Researcher: The target is the acid stress chaperone HdeB from Pseudovibrio.

Target sequence: MRFLGITLALLLASGSSVYADEAATSKRDMSKLTCGEFLEMSAPDAVVTLFWIDGYLSSKDNAPVWDAETFVEHRDKLVKICTSEDAKGKFLFEEVEDLN

Starting nanobody sequence: EVQLVESGGGLVQPGGSLRLSCAASGFSILNIGVIGWVRRAPGKGEELVARINAFLGVTSYADSVKGRFTISADISKNTAYLQMNSLRVEDTAVYYCAKVRGWGGNDPGYAEYWGQGTLVTVSS

The predicted pose of the binder on its target:
Amino acid sequence: MRFLGITLALLLASGSSVYADEAATSKRDMSKLTCGEFLEMSAPDAVVTLFWIDGYLSSKDNAPVWDAETFVEHRDKLVKICTSEDAKGKFLFEEVEDLN
Amino acid sequence: EVQLVESGGGLVQPGGSLRLSCAASGFSILNIGVIGWVRRAPGKGEELVARINAFLGVTSYADSVKGRFTISADISKNTAYLQMNSLRVEDTAVYYCAKVRGWGGNDPGYAEYWGQGTLVTVSS
Repeated sequence: MRFLGITLALLLASGSSVYADEAATSKRDMSKLTCGEFLEMSAPDAVVTLFWIDGYLSSKDNAPVWDAETFVEHRDKLVKICTSEDAKGKFLFEEVEDLN
Repeated sequence: EVQLVESGGGLVQPGGSLRLSCAASGFSILNIGVIGWVRRAPGKGEELVARINAFLGVTSYADSVKGRFTISADISKNTAYLQMNSLRVEDTAVYYCAKVRGWGGNDPGYAEYWGQGTLVTVSS
């Protein structure tokens, strides 16, 4: 019997603490989202992100009002910040507090 | 099925212009994120010359083409364009349209959904 069959069994039997279910989580730490990641987002992802940001800002102002012009202004400001030189490694959330 | 189909290549003299098209099907160019143009010259590696995020309205160019090439998108036609002006012999290459993962200068990043390419020849 060749050792190949034995090594295959050993890999499956003894070293099988393979975490195939690696804790992929639904949580995202928004403080770690970079400008580079933001600039490559598809429309669905960018829209969800920008709505979350508007909700965050509205909560701080205790003002549960959504305004499409403000949404577009926030998008445009974040794009301008993130396209500046050496901004791609900046954390997007660091710029969110200054949008208002 | 997602497809990107390039067209518009050809033979042009130095100083001339061409417009390349990248027609997308199976996906909206709003939903693809970053679309880019990568070129490959004979005996050279790949160079990402231009990229656009159509939703965010953001473009980026390699230094080698800044001021001469312009990338744009027409959402209603689901098509991206590369306007190439002031063409030089060194712009001779096969040009590919691709979905690009990555943001930066002329680094091609992770490119997906490559088309067949369109040949641009700049020669006297």

Modeller: All structures and binding effects discussed here are computed predictions, not measurements.

Researcher: With each chain numbered sequentially, what do N53E, F55T and L56D do in the nanobody's CDR2?

Modeller: They are predicted to be very harmful, so the starting design remains the current lead. In it, binder Asn53 hydrogen-bonds to the backbone of target Leu39 and Met41. Binder Phe55 rests on target Ala43, Ala46 and Val47, and binder Leu56 on target Phe38, Leu39, Arg75 and Val79. The candidate cannot be placed reliably. Acidic side chains and the loss of a ring probably suit this largely nonpolar surface poorly.

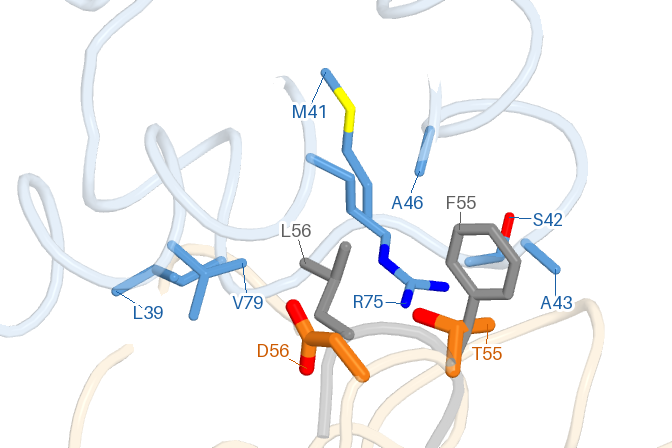
L56D and F55T, overlaid on the lead's pose, with old side chains gray, new ones orange and target residues, including Leu39, Ala43 and Val79, blue. In every panel, a dashed line is a polar contact in that particular model; the text goes by what most predictions agree on, which may be fewer bonds.

Researcher: What about R101L, G102S and G105S in CDR3?

Modeller: This candidate is predicted to be harmless, but without a gain it is not carried forward. Binder Gly102 has a backbone hydrogen bond to target Glu40, which the serine only grazes, so that bond seems dispensable. Binder position 101 stays at the fringe of the interface, and 105 makes no lasting contact either way.

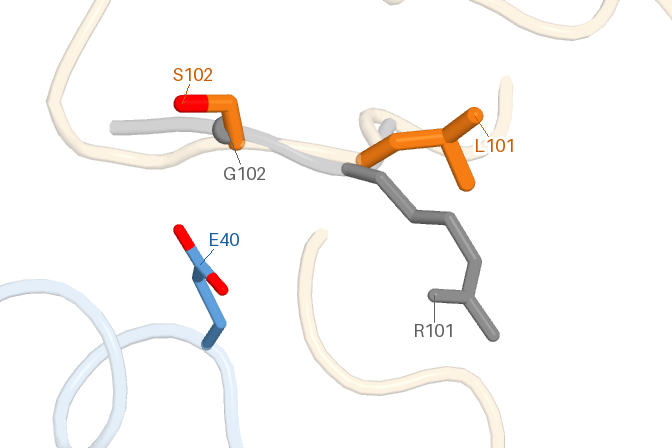
R101L and G102S beside target Glu40.

Researcher: How does G104F fare in the same loop?

Modeller: It is predicted to be helpful, and this candidate becomes the current lead. Binder Gly104 hardly reaches target Lys88, whereas the phenylalanine lies against target Gly36, Ala87 and Lys88, and the pose shifts. The ring probably buries surface that glycine leaves uncovered, and target Gly36, having no side chain, would let it approach closely.

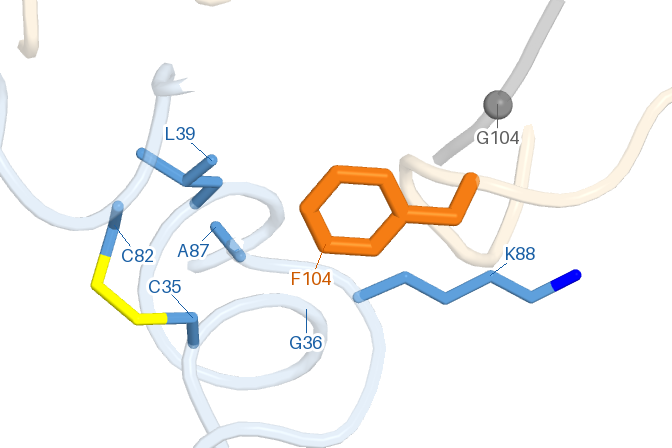
G104F with target Gly36, Ala87 and Lys88.

Researcher: And L30I and V34Y in CDR1, with V58L in CDR2?

Modeller: Together they are predicted to be very harmful. Binder Tyr34 trades valine's packing against target Glu40 for a hydrogen bond to the target's Leu39 backbone. Binder Leu58 keeps target Thr83 but exchanges Leu39 for Val79, and binder position 30 stays marginal. Although binder Phe55 gains target Leu50 and Arg75, binder Asn53 loses its backbone bonds and binder Asn31 leaves target Pro44. The bulkier residues may push those partners apart.

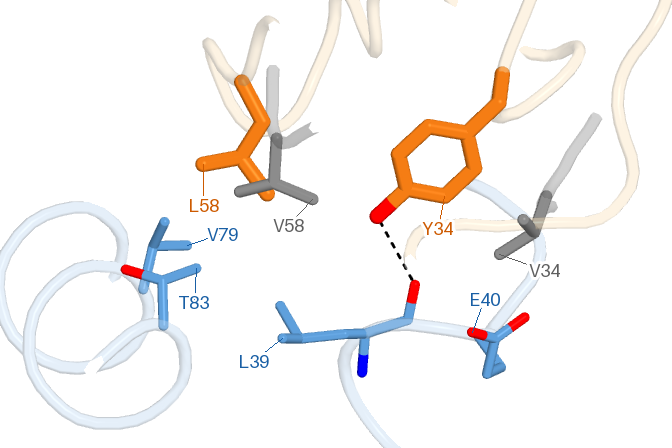
V58L and V34Y among target Leu39, Glu40, Val79 and Thr83.

Researcher: What does F55H do on its own?

Modeller: It is predicted to be harmful. Binder Phe55 covers target Ala43, Ala46 and Val47, while histidine keeps only Ala43. A backbone hydrogen bond gained between binder Leu30 and target Ala43 does not compensate. The smaller, more polar ring appears to be a poorer cover for this nonpolar stretch of helix.

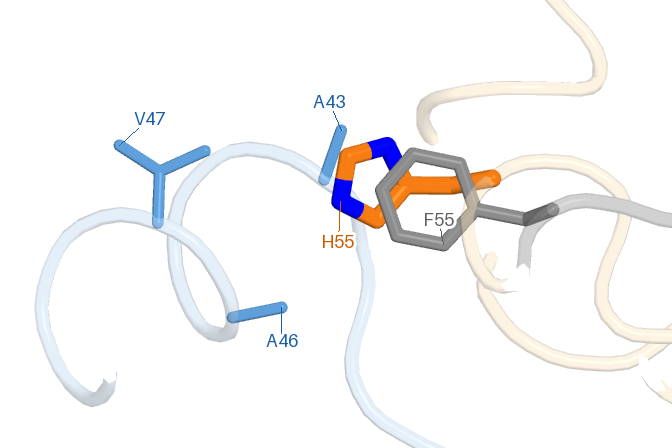
F55H beside target Ala43, Ala46 and Val47.

Researcher: Suppose the candidate has F55Y, L56F and F104Y.

Modeller: That set is predicted to be helpful, and all three pass into the current lead. Each keeps its predecessor's contacts and adds to them: binder Tyr55 reaches target Arg75, binder Phe56 gains target Ala46 and Arg75, and binder Tyr104 hydrogen-bonds to the backbone of target Cys82. Binder Leu30 also bonds to target Ala43, while binder Val58 loses target Leu39. Fuller coverage of the helices may explain the gain, but no single substitution can take the credit.

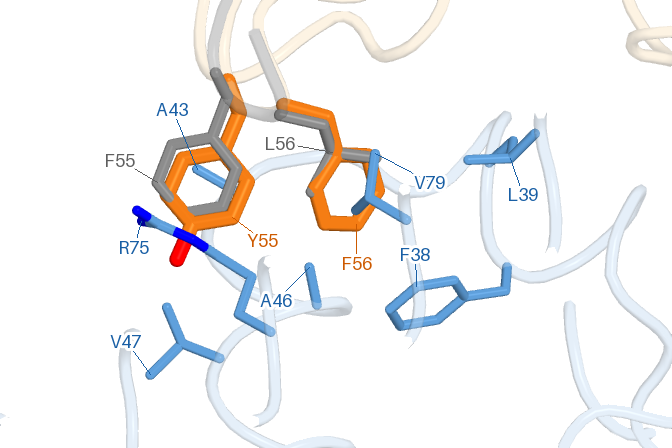
L56F and F55Y with target Phe38, Leu39, Ala46, Val47 and Arg75.

Researcher: What comes of Y113F, at the end of CDR3?

Modeller: It is predicted to be harmless, leaving the current lead as it is. Neither ring holds a contact with the target, so removing the hydroxyl presumably changes little at the interface.

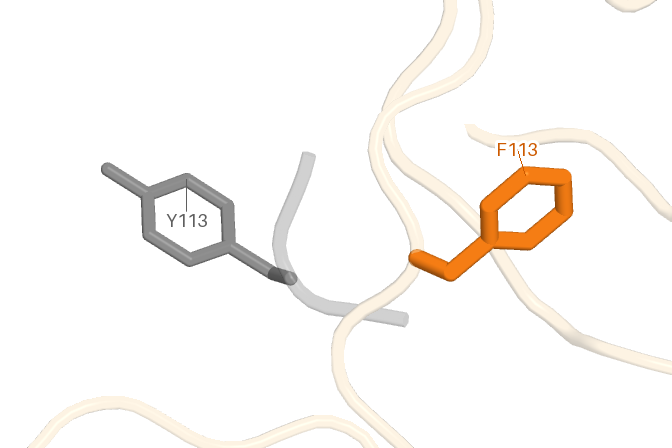
Y113F, with the earlier binder overlaid on the new pose and no target residue near enough to draw.

Researcher: How about L30P, V34F and F56V?

Modeller: These are predicted to be very harmful, and no dependable pose emerges. In the current lead, binder Leu30 bonds backbone to backbone with target Ala43, and proline, which is rigid and lacks an amide hydrogen, could disturb that. Binder Phe34 may crowd target Glu40, and binder Val56 is probably too short to span the ring's patch. Any of these could contribute.

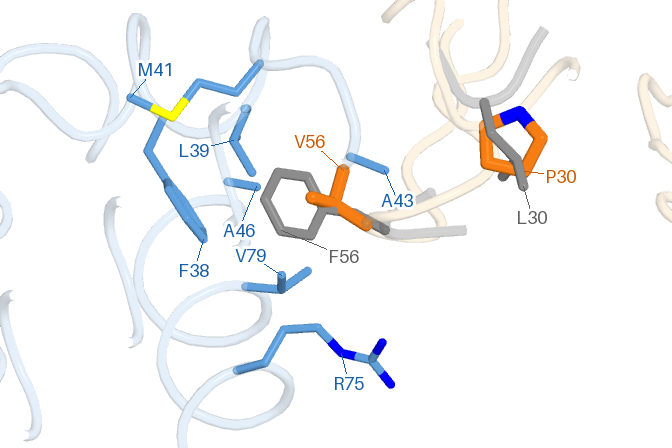
F56V and L30P with target Phe38, Leu39, Ala43 and Val79.

Researcher: What happens with A54P in CDR2, plus R101L and Y104R?

Modeller: The combination is predicted to be harmful. Binder Arg104 only brushes target Glu40, giving up tyrosine's packing against target Gly36, Ala87 and Lys88 and its bond to Cys82. Binder Trp103 gains a backbone bond to target Glu40, while binder positions 54 and 101 still make little or no contact. The vacated patch is the likeliest cause, perhaps because arginine is unwelcome beside a lysine.

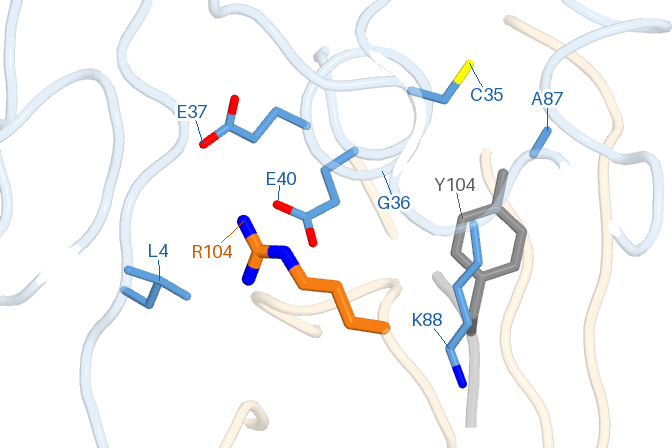
Y104R with target Gly36, Glu40, Ala87 and Lys88.

Researcher: And N31T, F56W and V58S?

Modeller: They are predicted to be very harmful, with the binder's placement left uncertain. They alter binder residues that sit against target Pro44, the patch around Phe38, and Thr83, respectively. Tryptophan may be too large for that patch, and serine offers less packing surface than valine, but their effects cannot be separated.

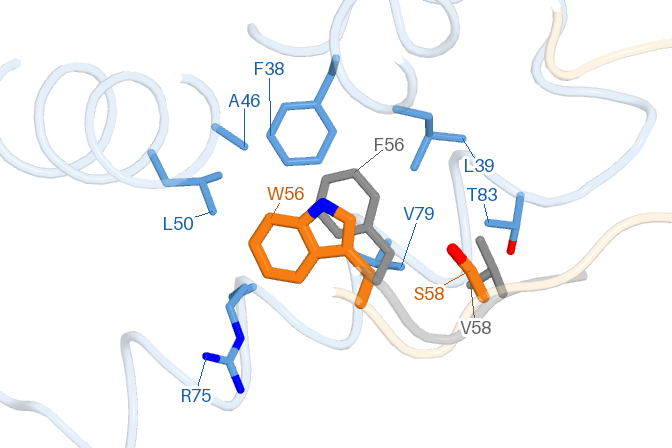
F56W and V58S with target Phe38, Leu39, Val79 and Thr83.

Researcher: What if N31T comes with N53D and Y104W?

Modeller: This too is predicted to be very harmful, and there is no trustworthy pose to inspect. The amide of binder Asn53 can donate hydrogen bonds to the target backbone at Leu39 and Met41. Aspartate has nearly the same shape but cannot donate, making it a plausible culprit. The larger ring at binder position 104 or the threonine at 31 could also matter.

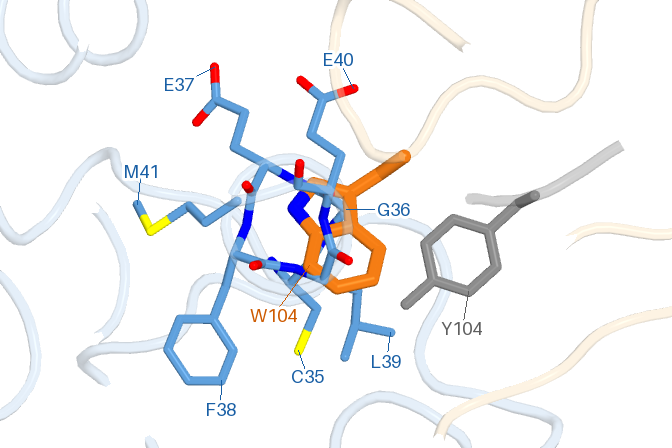
Y104W, overlaid on the lead's pose, with target Cys35 through Met41.

Researcher: How do G33L, Y55W and F56N turn out?

Modeller: They are predicted to be very harmful, again without a credible pose. Binder Gly33 skims target Glu40, Met41 and Ser42, so there may be no room for leucine. Binder Asn56 puts a small polar group where a ring covers nonpolar surface, and binder Trp55 adds bulk where tyrosine already fits.

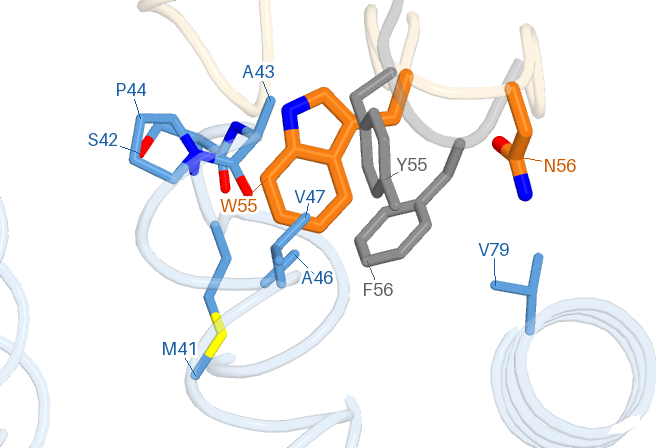
Y55W and F56N, overlaid on the lead's pose, with target Ala43, Ala46, Val47 and Val79.

Researcher: What is the effect of L30I, V34Y and Y104I?

Modeller: It is predicted to be very harmful. The pose shifts, binder Ile104 holds none of tyrosine's contacts, and binder Ile30 lacks the bond to target Ala43. Binder Tyr34 bonds to the backbone of target Leu39, while binder Asn53 and Trp103 lose their hold on that residue. Target Glu40 gains a salt bridge with binder Arg51 but loses its bond to binder Gly102. New polar contacts apparently cannot repay so much disruption.

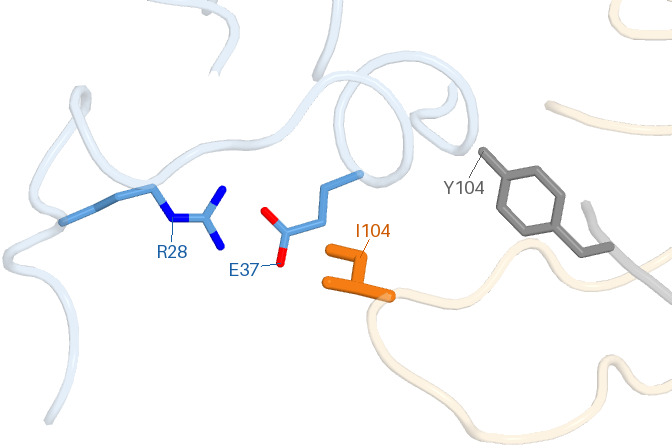
Y104I, with the earlier binder overlaid on the new pose, near target Arg28 and Glu37.

Researcher: Take N31D and I32V in CDR1, together with R101L.

Modeller: Those are predicted to be harmless, and the current lead stands. Binder Asn31 sits against target Pro44, whereas aspartate only grazes it and Ser42. Binder positions 32 and 101 remain peripheral. This edge of the interface seems to tolerate looser packing.

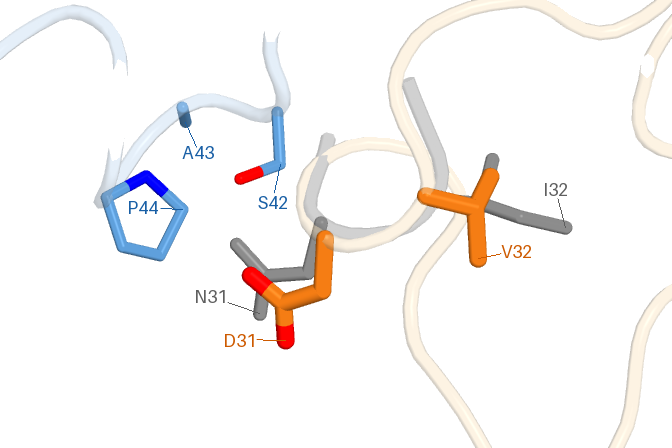
N31D and I32V beside target Ser42, Ala43 and Pro44.

Researcher: What about A54P, G102K and Y104F?

Modeller: This candidate is predicted to be helpful and takes over as the current lead. Binder Phe104 gives up the bond to target Cys82 but adds Cys35 to its packing. Binder Lys102 loses glycine's backbone bond to target Glu40, which binder Trp103 now both bonds to and leans on. Binder Leu30 also settles against target Ala43. Binder Pro54 makes no lasting contact, though it might stiffen CDR2. Which substitution drives the gain is unresolved.

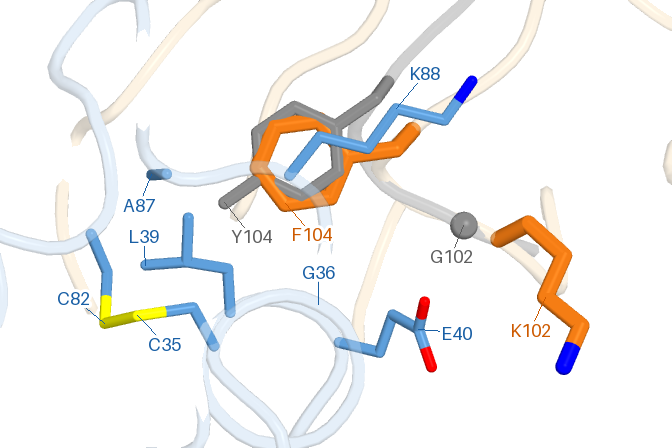
Y104F and G102K with target Cys35, Gly36, Glu40, Cys82 and Lys88.

Researcher: How does a candidate with N53S, K102I and F104Y compare?

Modeller: It is predicted to be very harmful. Binder Ser53 scarcely reaches target Leu39 and makes none of asparagine's backbone bonds. Binder Tyr104 regains the bond to target Cys82 but loses Cys35 and Ala87. Binder position 102 stays marginal, and binder Trp103 stops packing against target Glu40. Since Tyr104 features in an earlier lead, suspicion falls mainly on the serine, which is probably too short.

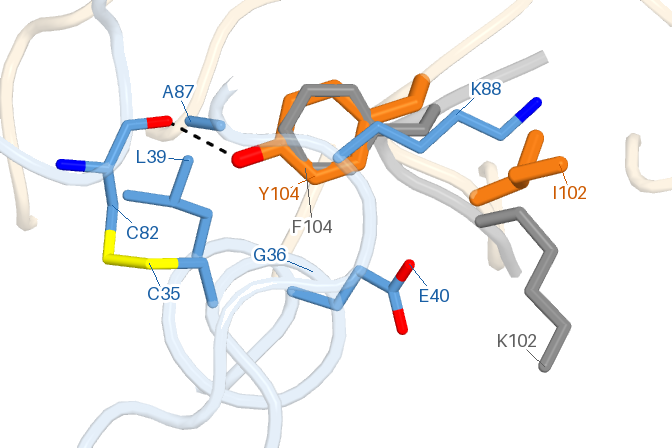
F104Y and K102I with target Cys35, Glu40, Cys82 and Ala87.

Researcher: And L30T, Y55I and R101D?

Modeller: As a group, they are predicted to be very harmful. Binder Ile55 keeps only target Ala43, losing Ala46, Val47 and Arg75. Binder Thr30 retains the backbone bond to target Ala43 without leucine's packing, and binder Asn31 comes away from target Pro44. The reduced coverage echoes F55H and may explain much of the drop. Binder Asp101 could also repel target Glu40, though they hardly meet.

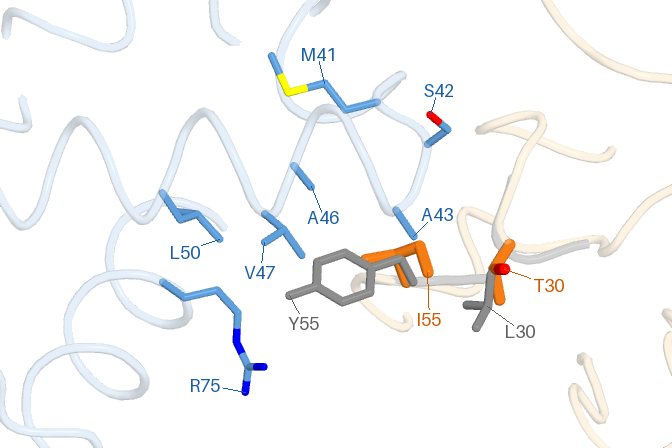
Y55I and L30T with target Ala43, Ala46, Val47 and Arg75.

Researcher: What does F56M do alone?

Modeller: That substitution is predicted to be harmful. Binder Met56 still meets target Phe38 and Val79 but loses the ring's contacts with Leu39 and Ala46. Being nonpolar seems insufficient here, as a slim, flexible chain covers less of the patch than a broad ring.

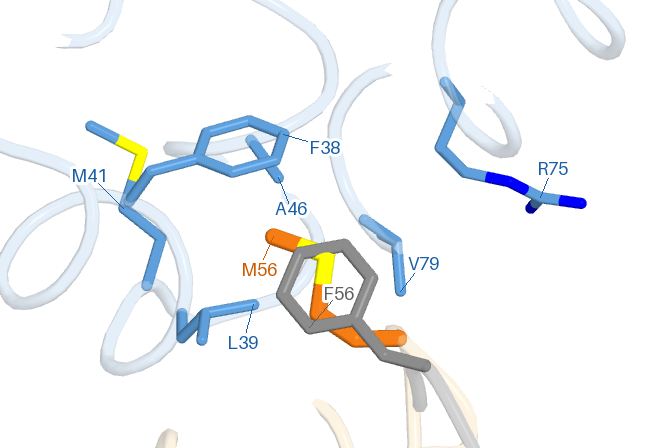
F56M among target Phe38, Leu39, Ala46 and Val79.

Researcher: And R101L by itself?

Modeller: It is predicted to be harmless, with no gain to carry forward. Arginine and leucine both merely brush target Glu40, which suggests that the positive charge at binder position 101 contributes little.

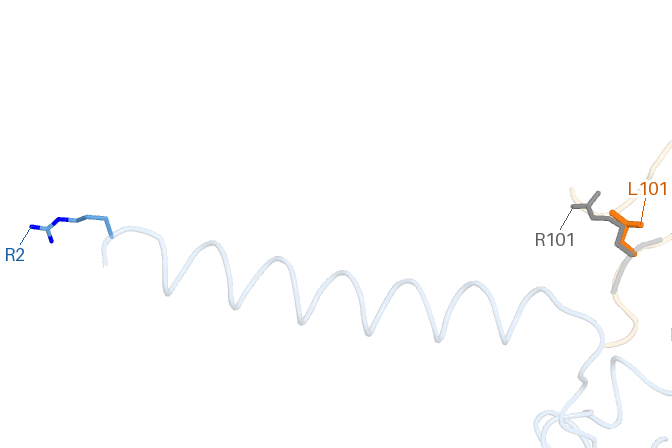
R101L with target Arg2.

Researcher: Which candidate ranks highest overall?

Modeller: The current lead, which differs from the start by A54P, F55Y, L56F, G102K and G104F. It is predicted to bind far better than the starting design, and its interface is modelled with confidence.

Its sequence: EVQLVESGGGLVQPGGSLRLSCAASGFSILNIGVIGWVRRAPGKGEELVARINPYFGVTSYADSVKGRFTISADISKNTAYLQMNSLRVEDTAVYYCAKVRKWFGNDPGYAEYWGQGTLVTVSS

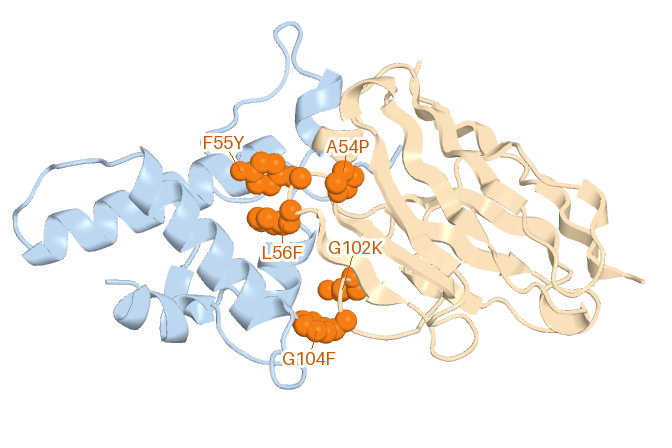
The whole final complex, with the target pale blue, the binder pale orange and side chains that differ from the start as orange spheres.

Researcher: So what does this target want from a binder?

Modeller: The predictions favor aromatic rings over its largely nonpolar patches. Binder position 55 suits tyrosine or phenylalanine, covering target Ala43, Ala46 and Val47. Binder position 56 suits phenylalanine, against target Phe38, Leu39, Ala46 and Val79. Binder position 104 suits phenylalanine, or possibly tyrosine, against target Gly36, Ala87 and Lys88. Single substitutions support the importance of each of these positions.

They also favor keeping binder Asn53 bonded to the target backbone at Leu39 and Met41, and a compact binder Val34 beside target Glu40, though that evidence comes from combined substitutions. Binder Leu30, Val58 and Trp103 complete the interface at target Ala43, Thr83 and the Leu39–Glu40 pair, respectively, while binder position 101 tolerates leucine and 113 tolerates phenylalanine.

In the binder, they disfavor histidine at 55 and methionine at 56 and, less certainly, replacing Asn53, enlarging Val34, or putting other nonaromatic residues or tryptophan at the ring positions. Above all, they favor adding coverage while leaving the hydrogen bonds from binder Asn53 intact.